Designing a minibinder against a Paracoccus DUF192 protein

The site on this DUF192 domain-containing protein from Paracoccus posed a mixed chemical problem. Its strands and loops offered backbone groups seeking hydrogen bonds, nonpolar side chains to be covered, and scattered charges, all to be met by a 75-residue binder. The structures and binding effects described here came from calculation, not experiment.

Target: MPLRSVVAGAMLPLALSAGAAAAQDNCAPGHAILTTPTGAQSVFTVEIAADPAARAQGLMGRRQLLRSHGMLFVYETPQPAGFWMKNTLIPLDMLFFDQRGVLRHVHPQAQPHDLTIVPGAAPGDPDPDRLLVLELAGGEAARRGLVPGTTLRHPSVPRATAAAPCD

Starting binder: QGQGRTLKEMYRQMLEEIEEDPEGFIEVFSEHPERLRREIEAIREFAEEEFPGDPAVKRLLELLEEILREVERRQ

Predicted complex (target, then binder):
């Protein structure tokens, strides 16, 4: 019987995500890099809403938002933020960051057409001011473990105050 | 209009839109009256602390309470 070469397909356990994230860890406006308090990283491709008209429009009328995509709202100065789901067709998670790019409040699963106003801070928060808000597809904050204390790395976070500065 | 503004601007925007179309708000909240009850409580707890004595916040609460009475009547 002829011996045939057996190609052993060894499944190498590769820790790819951390290396790949580091290789793509440039501070580009199109990417928001989130690092949880435990060190887990998530990268989102983002649209930027940095002027009053763009922030007012937001994700209104969108029929889909990919799980790796979001919209980053940027205010001119830290101040209390307010959001609603008027004319918004898909469920969203709202993530509210202070001027350091630190996640301070998460509003998960905001529902389409909900006309209630979502404040960017919980009642009694001694520091309710927010500089940035990230909207993600509903459920992504939970799926990725995005909790208060998560840091945002993005060019829109002022270098002087950034917890995770661009270099 | 818009999805995101300052919190104060959002309360003023909601007030203006209710004054222009109160029936639209009644219809939306009739589907989910619990959301309206939570909004009123949230404004009392949070917005009155952040914007004390703001006449727009006071007026908005009055209108939301009127809307809530109508929503509950329709239940």
């Amino acid at each position: 019987m002829p011996l045939r070469s057996v190609v052993a397909g060894a499944m190498l356990p590769l820790a790819l995500s951390a290396g790949a994230a580091a290789a793509q860890d440039n501070c580009a406006p199109g990417h928001a890099i989130l690092t949880t308090p435990t060190g887990a990283q998530s990268v989102f491709t983002v649209e930027i809403a940095a002027d009053p008209a763009a922030r007012a429009q937001g994700l209104m009328g969108r029929r889909q938002l990919l799980r790796s995509h979001g919209m980053l709202f940027v205010y001119e100065t830290p101040q209390p933020a307010g959001f609603w789901m008027k004319n918004t067709l898909i469920p969203l998670d709202m993530l509210f960051f202070d001027q350091r790019g630190v996640l301070r409040h998460v509003h998960p699963q905001a529902q389409p057409h909900d006309l209630t106003i979502v404040p960017g801070a919980a009642p009694g928060d001694p520091d309710p001011d927010r500089l940035l808000v990230l909207e993600l597809a509903g459920g992504e904050a939970a799926r990725r473990g995005l909790v208060p204390g998560t840091t945002l790395r993005h060019p829109s976070v002022p270098r002087a105050t950034a917890a995770a500065p661009c270099d | 209009q818009g999805q995101g503004r300052t919190l104060k601007e959002m309360y003023r925007q909601m007030l203006e839109e209710i004054e222009e179309d109160p029936e639209g708000f009644i219809e939306v909240f009739s589907e989910h009256p619990e959301r309206l009850r939570r909004e009123i409580e949230a404004i009392r707890e949070f917005a009155e602390e952040e914007f004390p004595g703001d006449p727009a916040v006071k007026r908005l609460l009055e209108l939301l309470e009127e809307i809530l009475r109508e929503v509950e009547r329709r239940q």

The starting binder laid its N-terminal segment along target Gly82 and Trp84, while its three helices covered Trp84, Leu115, Ile117 and the loop around Pro123. Each step changed the best binder so far, the parent, which was replaced only when predicted binding improved.

Step 1. With Q3W and M10L, predicted affinity fell. Binder Gln3 had hydrogen-bonded to target Glu135 and the backbone of Ala56, Leu59 and Trp84, whereas tryptophan only brushed Pro52 and Arg55. Binder Leu10 kept the methionine's contacts and added target Phe83, so the lost polar network was the likelier cause.

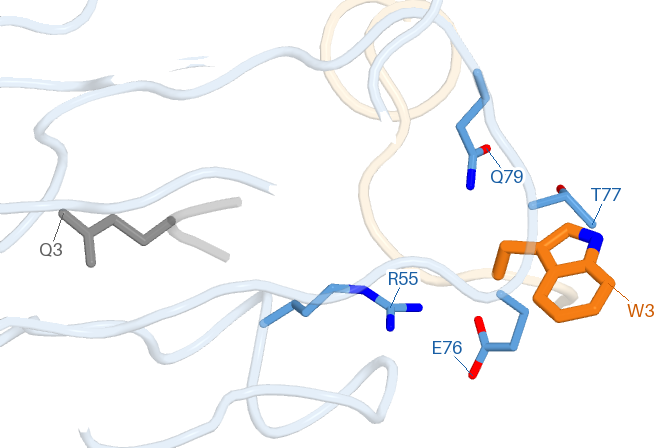
Q3W near target Arg55 and Gln79, with the old binder overlaid on the new pose; close-ups show old side chains in gray, new ones in orange and target residues in blue. These views use one predicted model apiece and draw its polar contacts as dashes; the text goes by what most predictions agree on, which may be fewer bonds.

Step 2. L7Y, E17A and F46Y were predicted to weaken binding greatly. Binder Tyr7 lost the leucine's backbone hydrogen bond to target Pro80, and Ala17 could not form the glutamate's salt bridge to target Lys86. Binder Tyr46 left the target loop from Pro119 to Pro123, where phenylalanine had rested. The damage could not be assigned to any one change.

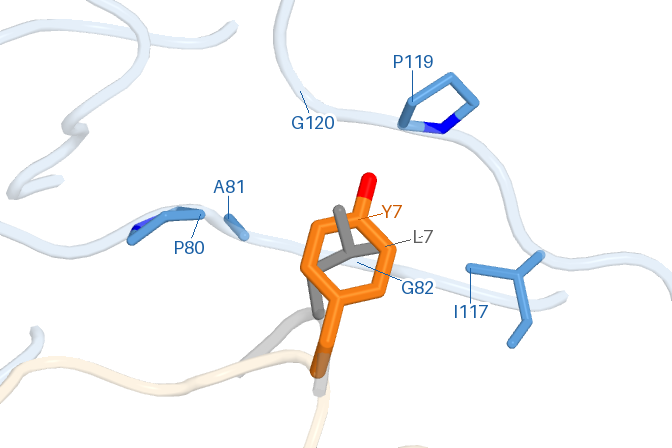
L7Y beside target Pro80, Gly82, Ile117 and Pro119.

Step 3. Predicted affinity was lower with E17R, F29M and E39M. Binder Arg17 put a positive charge beside target Lys86, probably turning attraction into repulsion. Binder Met29 also lost touch with target Thr116, and Met39 gave up the glutamate's hydrogen bond to the backbone of target Ile117.

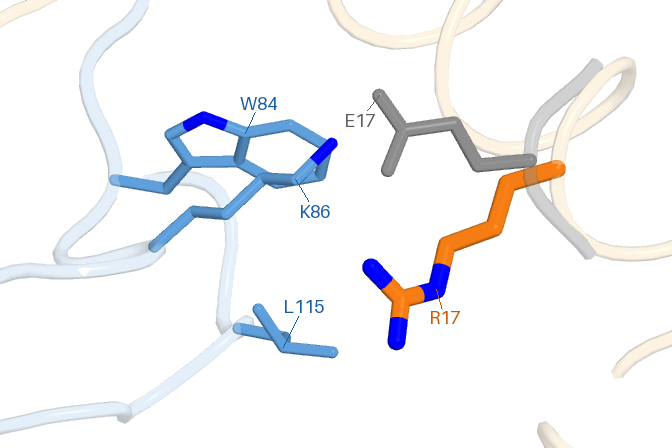
E17R with target Trp84, Lys86 and Leu115.

Step 4. Q3K, L7I and E45R were predicted to destabilize the complex. Binder Lys3 lay against target Trp84 without any of the glutamine's hydrogen bonds. Binder Ile7 retained the backbone bond to target Pro80, and Arg45 gained contact with target Pro123. Suspicion again fell on position 3, though it was not tested alone.

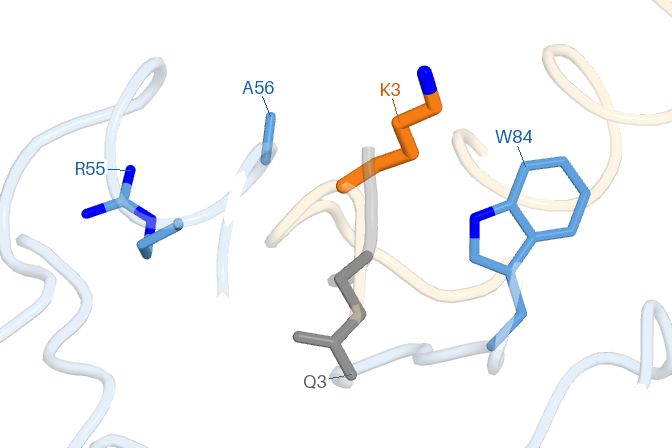
Q3K near target Arg55, Ala56 and Trp84, with the old binder overlaid on the new pose.

Step 5. After E17S and F25E, predicted affinity fell sharply. The binder could not be placed reliably, so its new contacts were unknown. In the parent, Glu17 had paired with target Lys86 and Phe25 had covered target Leu115. A carboxylate would be a poor partner for that leucine, but either change could have contributed.

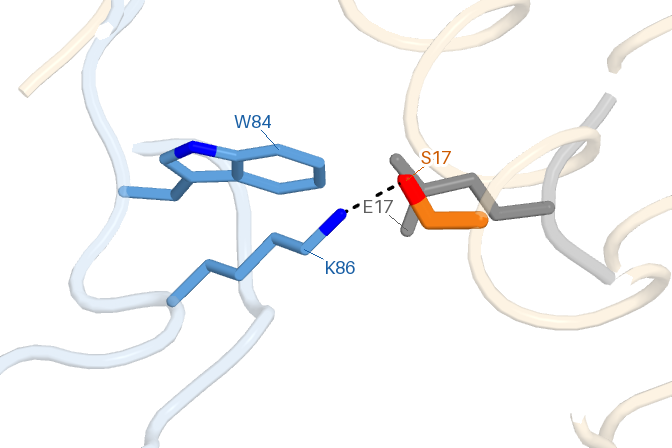
E17S with target Trp84 and Lys86.

Step 6. R5G and T6S improved predicted binding, and both were carried forward. Binder Gly5 kept the backbone pairing with target Gly82 but lost the hydrogen bond to Tyr75, while binder Ser6 met target Gln79 as threonine had. The contacts did not explain the gain; smaller residues may have let this short strand settle more easily.

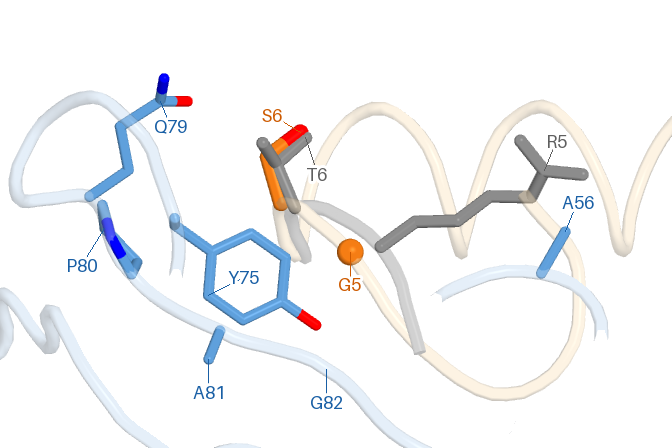
R5G and T6S alongside target Tyr75, Gln79 and Gly82.

Step 7. Predicted binding was reduced by R35H and E50A. Binder Arg35 had formed a salt bridge with target Asp114, and Glu50 had touched target Pro128. Neither replacement held a steady contact. Histidine, shorter and mostly neutral, was probably a poor substitute opposite the aspartate.

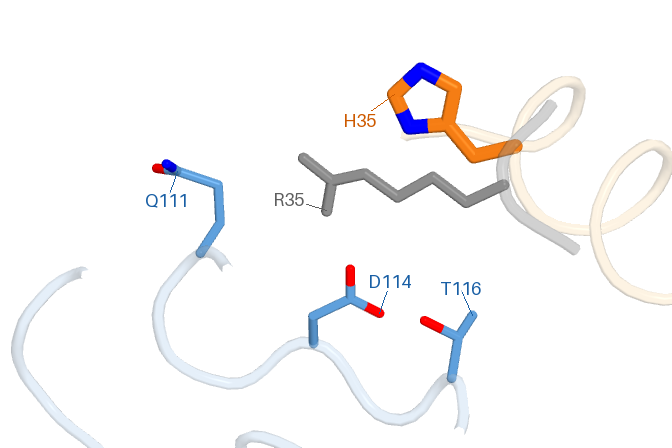
R35H near target Gln111, Asp114 and Thr116.

Step 8. With G24E and E49Q, predicted affinity rose, giving a new parent. Neither binder position had been in steady contact before. Glu24 now joined Glu17 in pairing with target Lys86, and neighboring Phe25 reached target Trp84. Binder Gln49 still held no steady contact, making the new salt bridge the more plausible source of the gain.

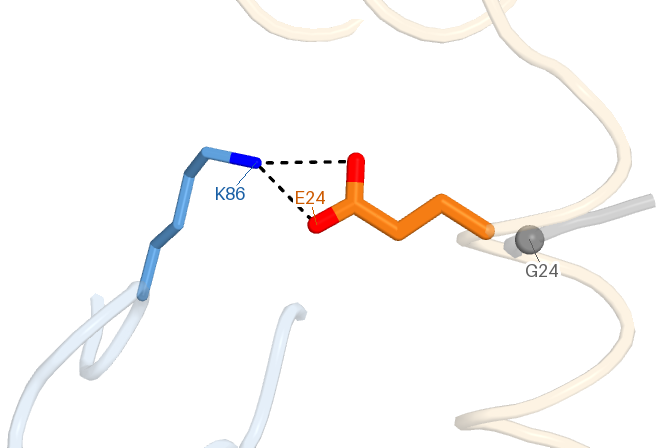
G24E and target Lys86.

Step 9. F25L and F46N left predicted affinity much lower. Binder Leu25 kept target Leu115 but lost Trp84, and Asn46 merely grazed target Pro119, where phenylalanine had covered Ala121 and Ala122. The salt bridge from binder Glu24 also disappeared. Large nonpolar rings seemed to matter at one or both positions.

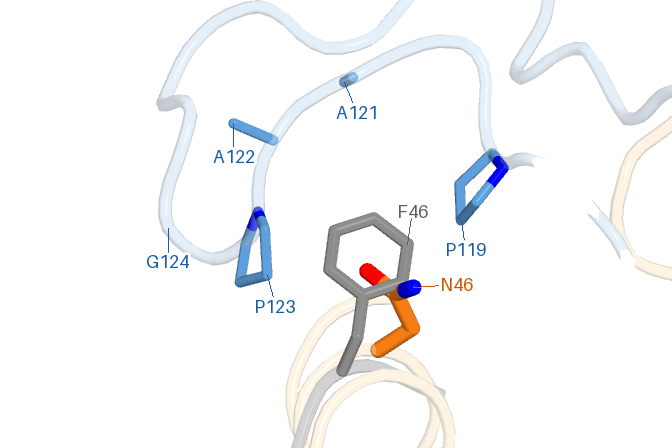
F46N beside the target loop from Pro119 to Gly124.

Step 10. Q1D, G2A and A42I were predicted to strengthen binding, and all entered the parent. Binder Ala2 kept its backbone hydrogen bond to target Trp84 and added a methyl group against Ala56. Binder Asp1 and Ile42 made only glancing contacts. Elsewhere, binder Gln3 reached target Met60, and Gln49 engaged target Pro123 and the Gly124 backbone. A closer fit at both ends of the site may have been responsible.

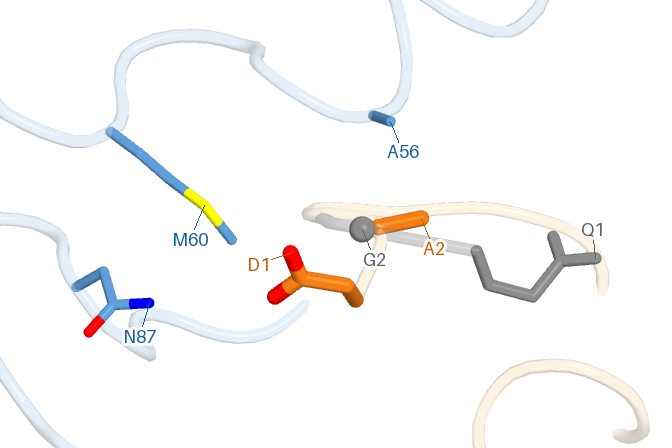
G2A and Q1D near target Ala56, Met60 and Asn87.

Step 11. Predicted affinity fell with L7I and I42V. Binder Ile7 added contacts with target Gly82 and Ile117, and Val42 settled against target Pro119. However, binder Phe46 lost target Ala122 and Pro123, and Gln49 also lost Pro123. The local gains apparently came at the expense of the hold on that loop.

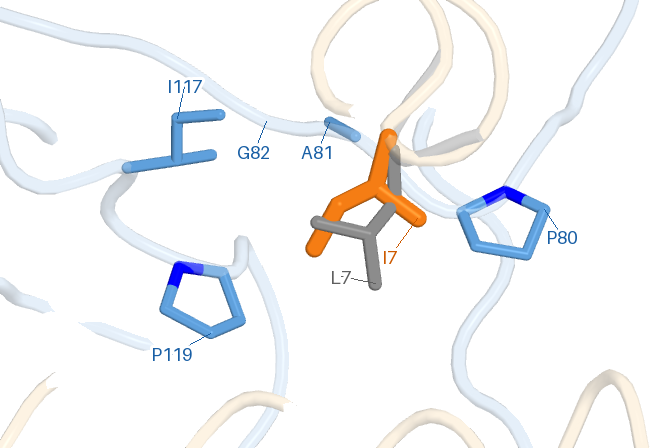
L7I among target Pro80, Gly82, Ile117 and Pro119.

Step 12. E17S and E39H left predicted binding essentially unchanged, so the parent stayed. Binder His39 preserved the hydrogen bond to the backbone of target Ile117, while Ser17 gave up the salt bridge to target Lys86. Binder Glu24, absent in step 5, may have made that bridge dispensable.

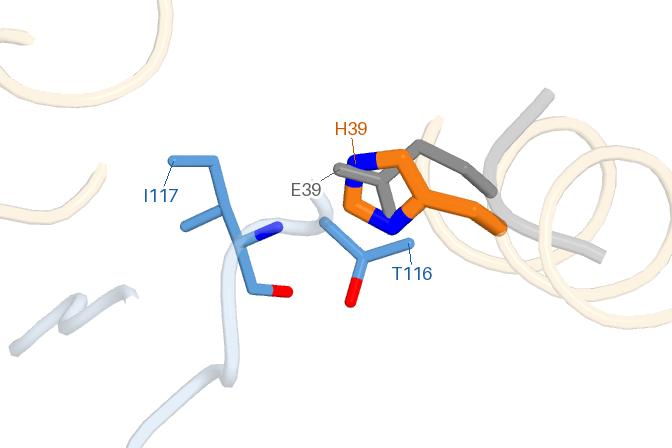
E39H with target Thr116 and Ile117.

Step 13. With Q3H and E17S, predicted affinity was about the same. Binder His3 kept the hydrogen bonds to target Ala56, Trp84 and Glu135, lost the one to Leu59, and fitted against Phe73 and Phe83. Unlike tryptophan or lysine, it reproduced much of the glutamine's role. Binder Ser17 again only skimmed target Trp84 and Lys86.

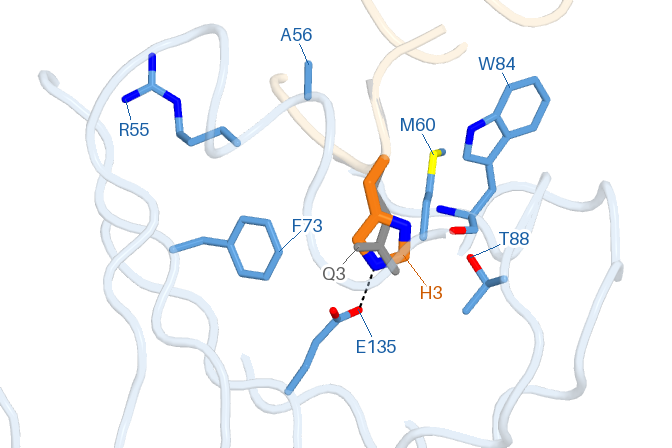
Q3H among target Ala56, Met60, Phe73, Trp84 and Glu135.

Step 14. Pairing Q3H with R35K made no clear difference to predicted binding. Binder His3 sat as in the previous step, although Glu17 lost its salt bridge. Binder Lys35 lay less closely against target Asp114 than arginine had but kept the ion pair, suggesting that charge was the main requirement there.

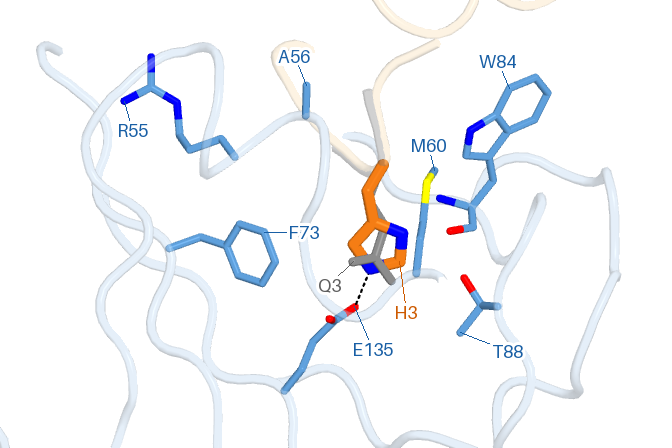
Q3H with target Met60, Trp84, Thr88 and Glu135.

Step 15. M10I and E17Q were predicted to weaken binding. Binder Ile10 kept target Gly82 and Ile117 but no longer reached Trp84, and Gln17 traded the salt bridge with target Lys86 for a hydrogen bond. Since serine had been tolerated at position 17, the shorter, branched isoleucine was the likelier culprit.

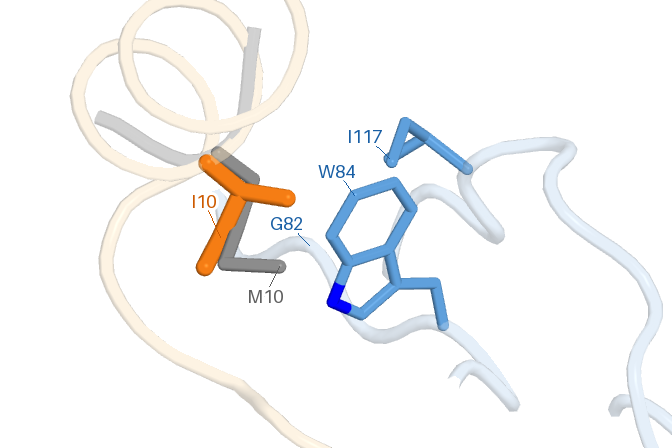
M10I with target Gly82, Trp84 and Ile117.

Step 16. Predicted affinity held roughly level with V28F and R35K. Binder Phe28 extended the valine's contact from target Leu115 to Asp114, but binder Phe29 lost Leu115, so one ring may simply have displaced another. Binder Lys35 again preserved the salt bridge.

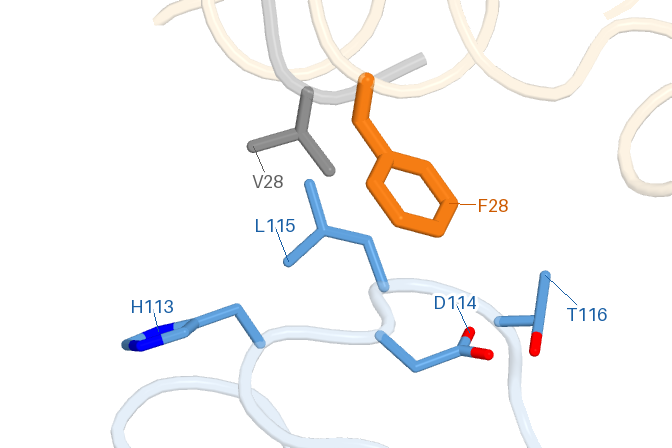
V28F beside target His113, Asp114, Leu115 and Thr116.

Step 17. Q3H, M14Q and E50L left predicted binding much as it was. Binder His3 repeated its earlier contacts. Binder Gln14 kept the methionine's contacts with target Trp84 and Ile117 and added a hydrogen bond to the Leu115 backbone, while binder Leu50 reached target Pro80 and Pro128. The contacts did not show why these additions brought no net gain.

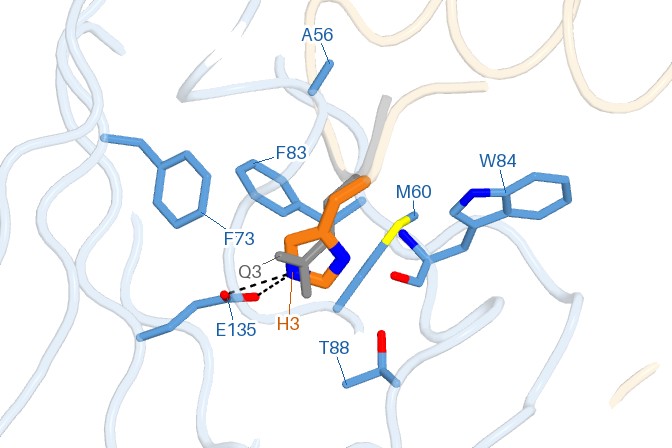
Q3H surrounded by target Met60, Phe73, Phe83, Trp84 and Glu135.

Step 18. A2E and G5R lowered predicted affinity. Binder Arg5 regained its backbone hydrogen bond to target Tyr75, but Glu2 lost the one to target Trp84, and binder Gln3 came away from target Ala56, Leu59 and Met60. Larger side chains here may have pulled the N-terminal segment out of position, consistent with step 6.

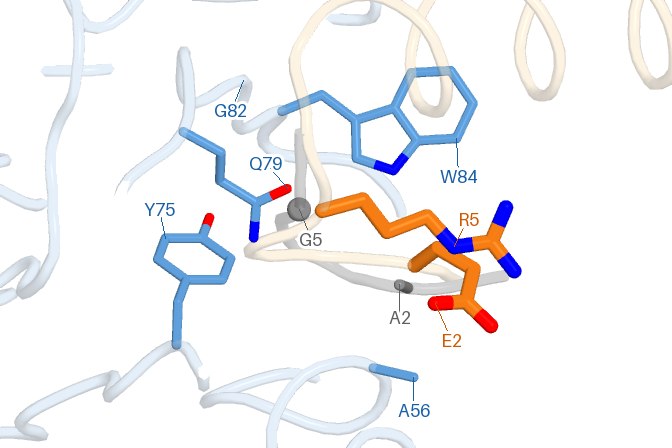
G5R and A2E near target Ala56, Tyr75, Gly82 and Trp84.

The best design was the parent from step 10, carrying Q1D, G2A, R5G, T6S, G24E, A42I and E49Q. Its predicted affinity was much higher than the starting binder's, and its interface was modelled with confidence.

Final binder: DAQGGSLKEMYRQMLEEIEEDPEEFIEVFSEHPERLRREIEIIREFAEQEFPGDPAVKRLLELLEEILREVERRQ

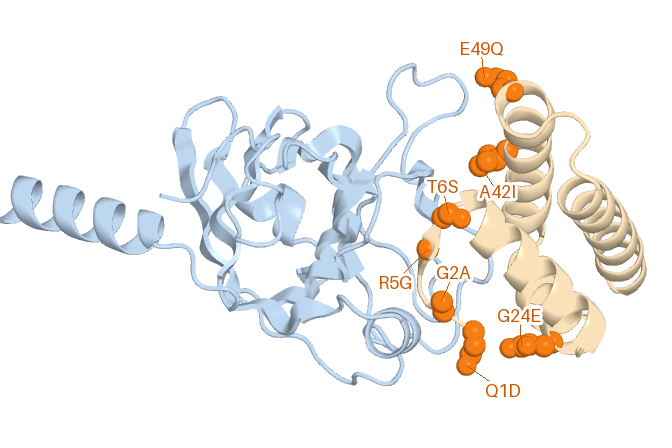
The final complex, with the target in pale blue, the binder in pale orange and side chains that differ from the start as orange spheres.

Although no change was tested alone, the predictions favored small residues at binder positions 2, 5 and 6, along a segment that paired with the target backbone. Position 3 called for glutamine or histidine to hydrogen-bond with target Glu135. Binder Leu7, Met10, Phe25 and Phe46 supplied nonpolar cover for target Pro80, Trp84, Leu115, Ile117 and the Pro123 loop. Opposite target Lys86, the predictions favored glutamate at binder position 24, after which Glu17 appeared optional. They also favored arginine or lysine at position 35, facing target Asp114, and a side chain at 39 able to hydrogen-bond to the target's Ile117 backbone. The changes to avoid, by the same predictions, were tryptophan or lysine at binder position 3, isoleucine at 7 or 10, positive charge beside target Lys86, and replacement of the phenylalanines at binder positions 25 and 46.